# Minibinder against the Xre regulator: Arg62, Phe55, Arg47, Ala41 and neighbouring mutations

## Target and site

The target is the HTH-type transcriptional regulator Xre, a DNA-binding protein; the chain modelled here may be one domain of it.

Target sequence: MGEFYKVFKSLRQERGYSQAYLSDVLDISRSAISMYENGNREPDFETLEKIADFFQVDADYLLGHTKVSAIPAEKQTYEPTYEDIQSLIARNGKKLTVEQKQDIIRILLSDD

The site runs along several target helices and the loops between them. Its centre is Tyr78, Glu79 and Pro80. On one side lies a greasy, partly acidic stretch with Asp84, Leu88, Ile89 and Asn92; on another, the C-terminal segment from Gln100 to Asp112. Phe45, Glu49 and Ala59 form a more distant edge.

The binder is a 75-residue minibinder that meets this surface with its helices 2 and 3.

Starting binder sequence: SDAPLEAEFEALLAGAPPSLQRLIRATLALVERIIERHRQAAGSSPRVRRFFRRFRRRVMRRYKRKLIRVLRKFQ

Backbone model:
């Protein structure tokens, strides 16, 4: 993990997160976050996967084994778009009312 | 574990009209296809495979919960 500290710090700064914010969302102490960024501590594998999961990058990118993030977080959606859902409804939902179609769209696009 | 979620989803799906079943299955198929597109872009290393296994499980669970809400609302 010789390159981890550079990639980790770069991702945090690129995304505009503070060390405190990462500490909260990752459930990792602030001191551990600081040590990861300084190269004074390396994460175990479970922690590496949690970090990769949060940033939506693969672990190989975090370790510096790839040149480019394989999973760009903000510009690619891992979810169907509004247009995708409208297309599904058009193909499969002919007997649905307008209200039912709107409910499906609302539920599928909800944050939870 | 996901077993209670899966059991509820399958039971509700089986009781739904055929047209709604097709829509629900098509929705999951679309989500699967989007995930696979991202996996292919990310490569095939063991770490990438492990990440996408966990990521796929998380996303599919979320969409099954959403689809259970759809199934309940229309039954």
């Amino acid at each position: 993990m010789g390159e981890f500290y550079k990639v980790f710090k770069s991702l945090r700064q690129e995304r505009g997160y503070s060390q405190a914010y990462l500490s909260d969302v990752l459930d990792i102490s602030r001191s551990a976050i600081s040590m990861y960024e300084n190269g004074n501590r390396e994460p175990d594998f479970e922690t590496l996967e949690k970090i990769a999961d949060f940033f939506q990058v693969d672990a190989d990118y975090l370790l510096g084994h790839t040149k480019v993030s394989a999973i760009p977080a903000e510009k690619q959606t891992y979810e169907p778009t509004y247009e995708d859902i409208q297309s599904l409804i058009a193909r499969n939902g002919k007997k649905l009312t307008v209200e039912q179609k709107q409910d499906i769209i609302r539920i599928l696009l909800s944050d939870d | 574990s996901d077993a209670p979620l899966e059991a509820e989803f399958e039971a509700l799906l089986a009781g739904a009209p055929p047209s709604l079943q097709r829509l629900i299955r098509a929705t999951l198929a679309l989500v699967e296809r989007i995930i696979e597109r991202h996996r292919q872009a990310a490569g095939s290393s063991p770490r990438v495979r492990r990440f996408f296994r966990r990521f796929r499980r998380r996303v599919m669970r979320r969409y099954k919960r959403k689809l259970i809400r759809v199934l309940r609302k229309f039954q």

In the starting model, helix 2 lays Leu23, Leu30, Val31 and Ile34 against the target's Leu88 and Pro80 region. Helix 3 brings a row of basic residues, plus Phe55, Tyr63 and Phe74. All structures and binding outcomes on this page are computed, not measured, and may be mistaken.

## Arg62Tyr

Binder Arg62, on helix 3, forms a salt bridge with target Glu79. This mutation puts an aromatic ring there instead.

Predicted affinity decreases sharply, and the parent sequence stays unchanged. The model finds no reliable placement for the variant, so its new contacts cannot be read. A likely factor is that tyrosine has no positive charge to pair with Glu79.

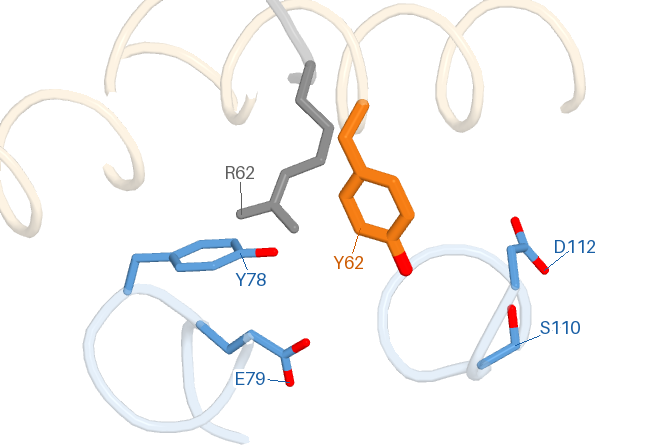
Close-up of Arg62Tyr, with the old side chain gray, the new one orange and the target's Tyr78, Glu79, Ser110 and Asp112 blue. Each close-up shows one of several predicted models, with close polar atoms joined by dashes; a bond that most other predictions lack is treated as absent in the text.

## Arg62Val

The same salt bridge to Glu79 is at stake, now with a short, greasy side chain replacing the arginine.

The variant is expected to be a weaker binder, so the parent sequence is kept. Val62 has no steady contact with the target, and the binder shifts in its pose. Elsewhere, binder Phe74 loses target Asp103, and binder Lys73 comes near target Arg106, a like charge. Valine probably fails here because it is too short and uncharged to replace the arginine's link to Glu79.

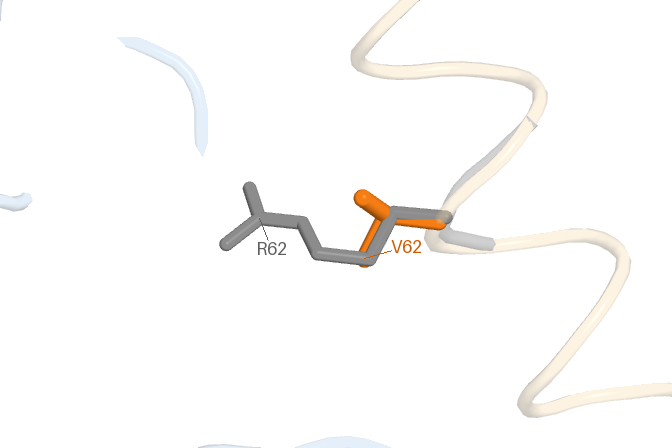
Close-up of Arg62Val, with the old binder laid onto the new pose and no target residue near enough to be drawn.

## Leu23Ile, Ala41Gly, Lys66Phe and Arg69Lys

Four mutations arrive together. Leu23 packs against target Leu88, Ile89 and Asn92, while Ala41 has no steady contact. Lys66 packs on Ile107 and Leu108 and hydrogen-bonds to the backbone of Leu108 and Ser110. Arg69 packs on Ile107 and hydrogen-bonds to Ser110 and to the backbone of Asp112.

The combination is expected to hurt binding badly, and the parent sequence is retained. With no dependable pose, the new contacts are unknown. Phenylalanine cannot make Lys66's side-chain hydrogen bonds, which may contribute, but the four effects are not separated.

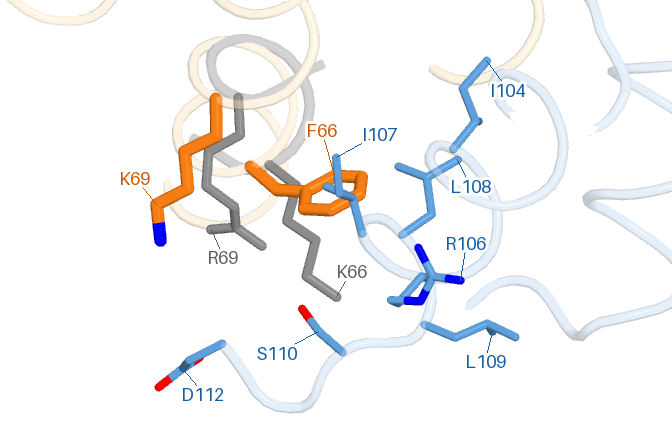
Close-up of Lys66Phe and Arg69Lys laid onto the earlier pose, with target Ile104, Arg106, Ile107, Leu108, Leu109, Ser110 and Asp112.

## Leu23Met, Leu30Ile, His38Met and Arg47His

Leu23 again starts on Leu88, Ile89 and Asn92. Leu30 packs on Pro80, Asp84 and Leu88. His38 touches Gln76 and Tyr78 and hydrogen-bonds to the backbone of Thr77. Arg47, at the edge, packs on Leu63.

Predicted affinity falls by a large margin, leaving the parent sequence as it was. Again the variant has no pose worth interpreting. Methionine at 38 cannot keep the side-chain hydrogen bond to Thr77, a possible contributor, though the group does not show which mutation matters most.

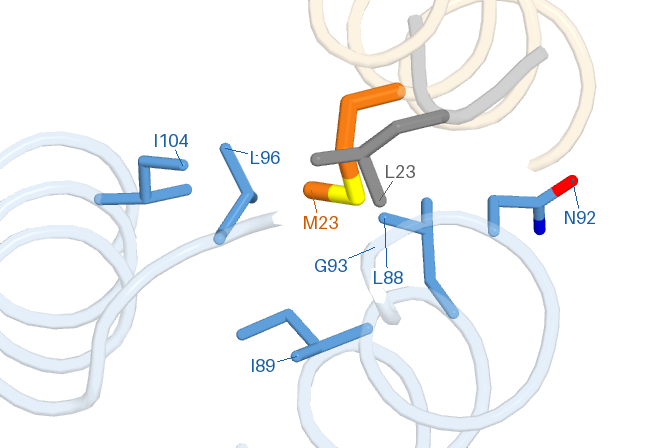
Close-up of Leu23Met, with target Leu88, Ile89, Asn92, Gly93, Leu96 and Ile104.

## Phe55Val

Phe55 sits mid-way along helix 3 and packs on target Tyr78. The mutation exchanges its large ring for a small branched side chain.

The modelled interface improves, and Phe55Val enters the parent sequence. Val55 still packs on Tyr78 as the pose shifts. Binder Phe52 now reaches Tyr78 too, and Arg62 gains a hydrogen bond to the backbone of Ser110, while Leu30 loses Leu88 and His38 loses Gln76. The smaller side chain may allow a better fit around Tyr78.

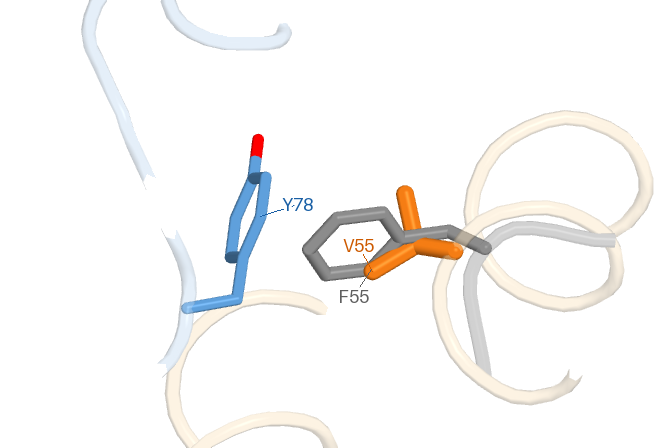
Close-up of Phe55Val, with the old binder laid onto the new pose and target Tyr78 drawn.

## Arg62His

In the current parent sequence, Arg62 holds Glu79 by a salt bridge and hydrogen-bonds to the backbone of Ser110 and Asp111. Histidine is shorter and usually only weakly charged.

This variant is predicted to bind less well, so arginine remains. His62 makes only marginal contact with Asp112. Leu30 regains Leu88 and Val59 reaches Tyr78, but these gains do not rescue the prediction. As with valine and tyrosine, the likely problem is losing a long, firmly charged partner for Glu79.

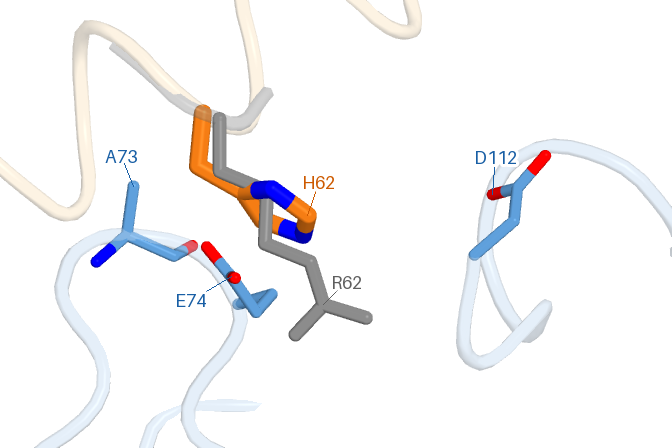
Close-up of Arg62His, with the old binder laid onto the new pose and target Ala73, Glu74 and Asp112.

## Arg47His

Arg47 now packs on target Asp53 and forms a salt bridge with it, near the start of helix 3.

Predicted affinity is essentially unchanged, and the parent sequence carries on with arginine. His47 leaves Asp53 and packs on Glu49. One edge contact replaces another, which suggests that this salt bridge adds little.

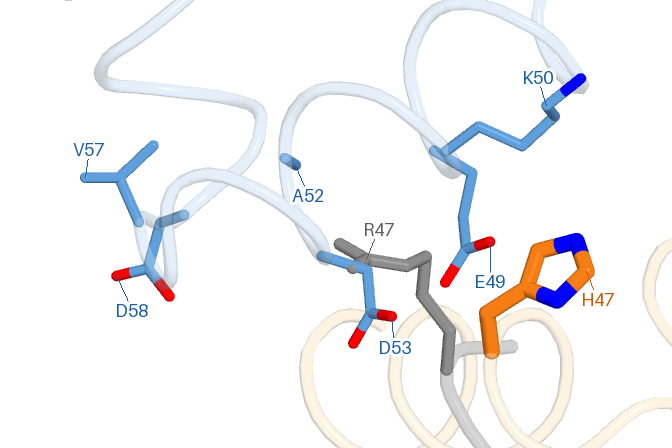
Close-up of Arg47His, with target Glu49, Lys50, Ala52, Asp53, Val57 and Asp58.

## Arg47Phe

Here the same Asp53 contact gives way to an uncharged aromatic ring.

No clear change is predicted, so the mutation is not carried forward. Phe47 packs on Pro43 and Asp44, and the pose shifts. Since both histidine and phenylalanine are tolerated, the position seems to demand neither charge nor a particular shape.

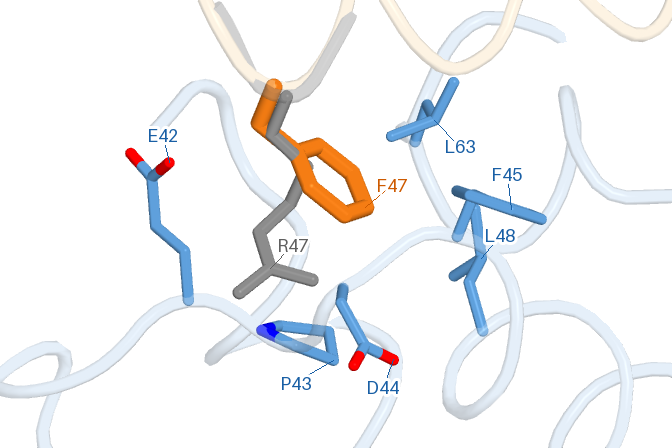
Close-up of Arg47Phe, with the old binder laid onto the new pose and target Glu42, Pro43, Asp44, Phe45, Leu48 and Leu63.

## Ala41Gln

Ala41, late in helix 2, has no steady contact with the target. Glutamine is longer and polar.

The variant is expected to bind about as well as the parent sequence, which stays in place. Gln41 finds no steady target contact either, in keeping with a position outside the interface.

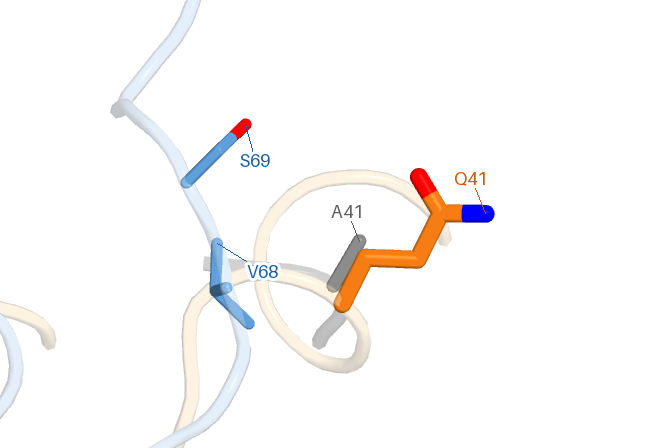
Close-up of Ala41Gln, with target Val68 and Ser69.

## Ala41Leu

A greasy side chain now takes the same non-contacting position.

Prediction shows no meaningful difference, and alanine is kept. Leu41 also lacks a steady target contact, although Lys73 comes close to the like-charged Arg106. Position 41 appears indifferent to whether the side chain is polar or greasy.

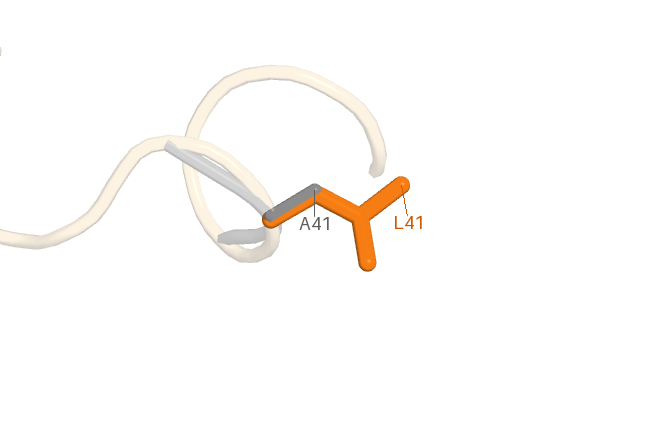
Close-up of Ala41Leu, with the old binder laid onto the new pose and no target residue near enough to be drawn.

## Ser19Asp, Leu30Lys, Ile34Leu and Ala41Arg

These four mutations all lie on helix 2. Ser19 just reaches Asn92 and Lys95; Leu30 packs on Pro80 and Asp84; Ile34 packs on Tyr78 and Pro80; Ala41 remains free of the target.

The combination is predicted to be a stronger binder, and all four mutations join the parent sequence. Asp19 packs on Lys95. Lys30 keeps Pro80 and Asp84, adds Leu88 and forms a salt bridge with Asp84. Leu34 adds Glu79 to its contacts, while Arg41 still touches nothing steadily. The pose shifts: Arg58 gains a salt bridge with Glu74, but Arg62 loses its hydrogen bond to Ser110. Better charge matching at Asp84 is a plausible contributor, not a proven cause.

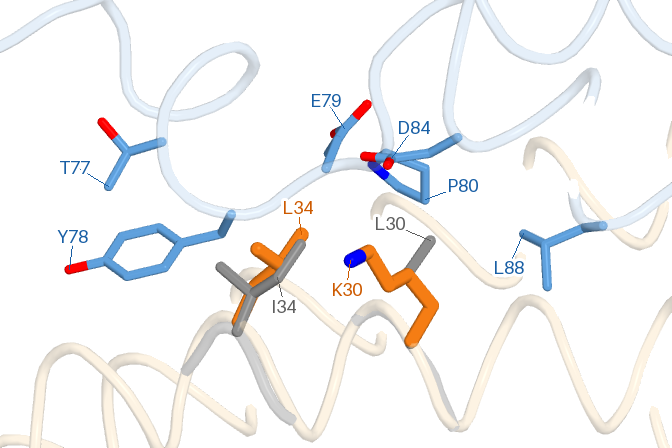
Close-up of Leu30Lys and Ile34Leu, with the old binder laid onto the new pose and target Thr77, Tyr78, Glu79, Pro80, Asp84 and Leu88.

## Arg22His, Pro46Ser, Arg58Asn and Lys66Gln

Arg22 packs on Asn92, and Pro46 has no steady contact. Arg58 forms a salt bridge with Glu74. Lys66 does the same with Glu79, packs on Leu108 and hydrogen-bonds to the backbone of Leu108 and Ser110, despite the nearby like charge of Lys75.

A severe loss of affinity is predicted, so none of the four is adopted. The model offers no trustworthy pose to compare. Asparagine and glutamine remove two positive charges that face target glutamates, a likely but unisolated part of the loss.

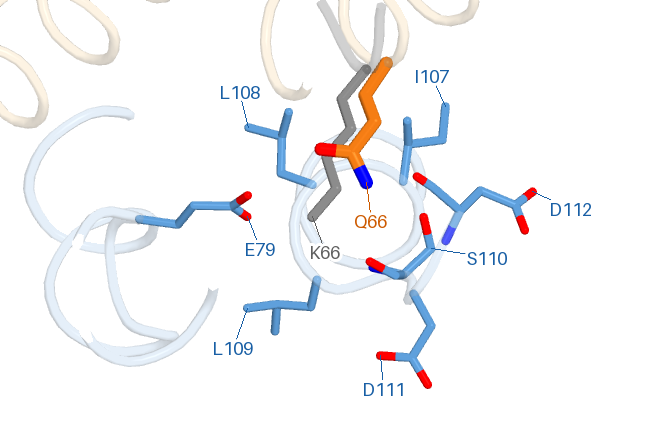
Close-up of Lys66Gln laid onto the earlier pose, with target Glu79, Ile107, Leu108, Leu109, Ser110, Asp111 and Asp112.

## Asp19Glu, Arg47His, Phe51Tyr and Phe74Ala

Asp19 starts on Lys95, Arg47 without a steady contact, Phe51 on Phe45 and Ala59, and Phe74 on Gln100 and Ile104.

The modelled interface deteriorates, and the parent sequence stands. Glu19 gains contacts around Lys95, His47 packs on Phe45 and Leu63, and Tyr51 adds Leu48 and Glu49. Ala74, however, loses its steady contacts. That missing aromatic packing may outweigh the gains, but the mutations are not tested separately.

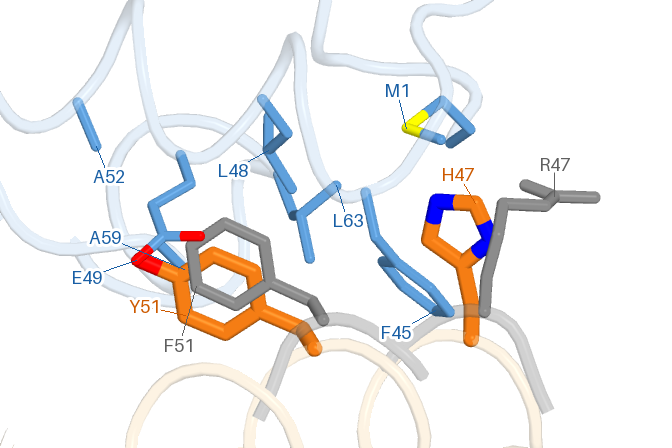
Close-up of Arg47His and Phe51Tyr, with target Met1, Phe45, Leu48, Glu49, Ala52, Ala59 and Leu63.

## Leu34Lys

Leu34 packs on Tyr78, Glu79 and Pro80. Lysine brings a positive charge to this mostly greasy contact.

Predicted affinity holds steady, and leucine is retained. Lys34 keeps Tyr78 and Glu79, hydrogen-bonds to the backbone of Glu79 and forms a salt bridge with Asp84, but loses Pro80. Polar gains probably offset the lost packing.

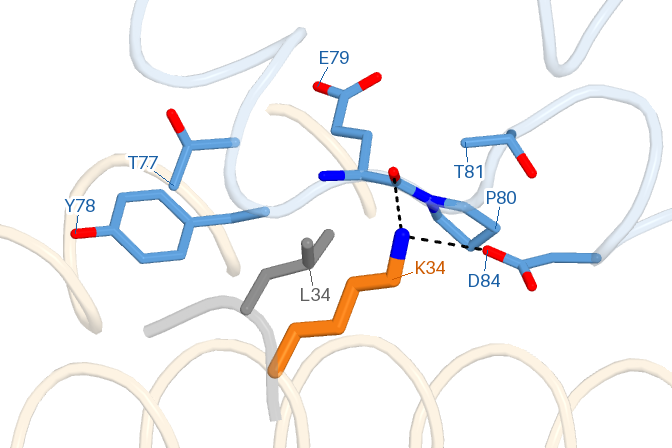
Close-up of Leu34Lys, with target Thr77, Tyr78, Glu79, Pro80, Thr81 and Asp84.

## His38Phe, Ala42Glu, Phe51Leu and Phe74Trp

His38 packs on Thr77 and Tyr78, Ala42 has no steady contact, Phe51 packs on Phe45 and Ala59, and Phe74 on Gln100 and Ile104.

Together, these mutations are expected to hurt, and the parent sequence is unchanged. Phe38 adds Pro72, and Trp74 adds Glu99 and Asp103, including a hydrogen bond to Asp103. Yet Leu51 has no steady contact, Glu42 gains none, and the shifted pose costs Arg58 its salt bridge with Glu74. Losing the Phe51 ring may matter, but the cause is not isolated.

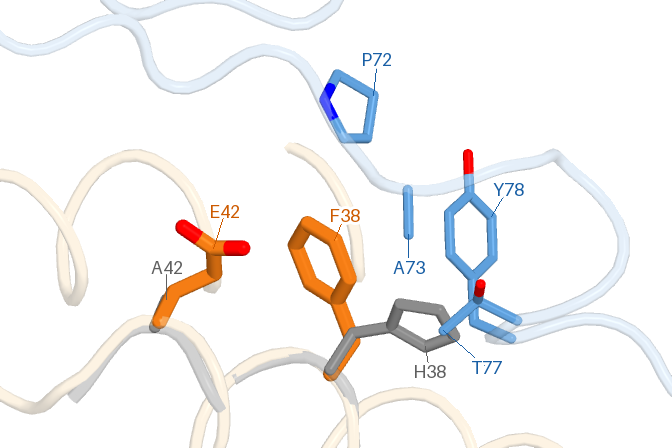
Close-up of His38Phe and Ala42Glu, with the old binder laid onto the new pose and target Pro72, Ala73, Thr77 and Tyr78.

## Thr27Ile, Leu34Asn, Ile35Met and Val70Ala

Thr27 packs on Leu88, Leu34 on Tyr78, Glu79 and Pro80, Ile35 on Tyr78, and Val70 on Ile107 and Leu108.

The variant is predicted to be a much weaker binder, and the parent sequence is kept. Ile27 moves to Leu108, and Met35 stays on Tyr78. Asn34 keeps only Tyr78, with a hydrogen bond to its backbone, and Ala70 has just a faint contact with Ile107. Lys30 also loses its salt bridge with Asp84. Less greasy packing at 34 and 70 may contribute, though no single mutation can be blamed.

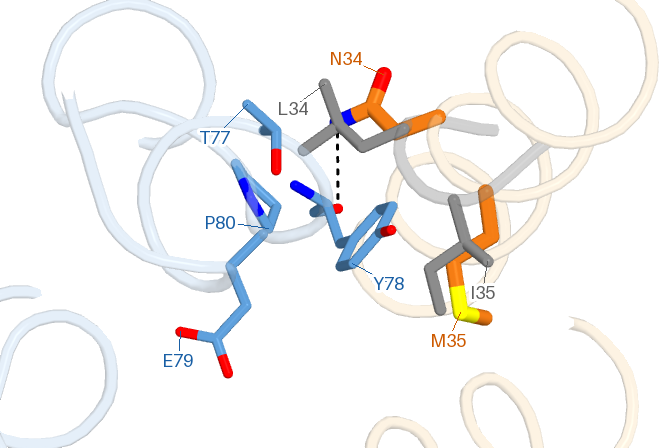
Close-up of Leu34Asn and Ile35Met, with target Thr77, Tyr78, Glu79 and Pro80.

## Best predicted design

The best predicted design carries Ser19Asp, Leu30Lys, Ile34Leu, Ala41Arg and Phe55Val. It is expected to bind far better than the starting sequence.

Final binder sequence: SDAPLEAEFEALLAGAPPDLQRLIRATLAKVERLIERHRQRAGSSPRVRRFFRRVRRRVMRRYKRKLIRVLRKFQ

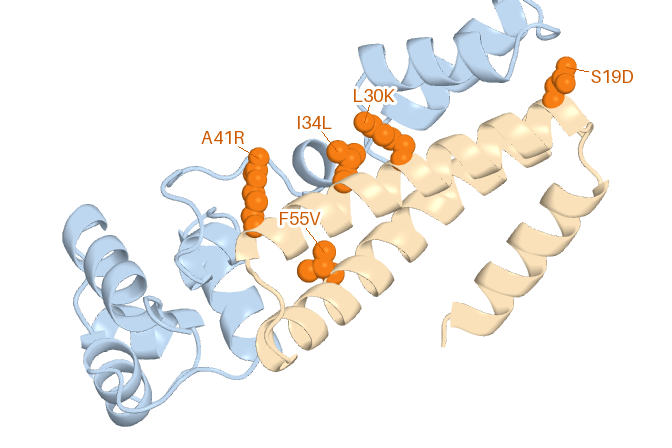
The whole final complex, with the target pale blue, the binder pale orange and the side chains that differ from the start as orange spheres.

## What this target wants from a binder

The clearest predicted need is arginine at binder position 62, facing target Glu79. Tyrosine, valine and histidine each hurt there when tried alone, so the predictions favor a long, firmly charged side chain.

Near Tyr78, they favor a compact greasy residue at 55: valine outperforms phenylalanine. Position 34 accepts leucine or lysine about equally, so greasy packing and a charged link to Asp84 both look workable. Lys30 also suits Asp84, although its benefit is known only as part of a group.

Towards the target's C-terminal end, keeping Lys66, Val70 and Phe74 is the cautious choice: one to bond and pair with charge, two to pack. Changes to them appear only in losing combinations, as do changes to Leu23 and Phe51, so their individual importance remains uncertain.

Positions 47 and 41 look permissive. Single mutations at either leave the prediction nearly unchanged, making them poor places to seek large gains. The main thing to avoid is removing positive charge opposite Glu79; stripping greasy contacts from the helix faces also looks risky, though that lesson rests on grouped mutations.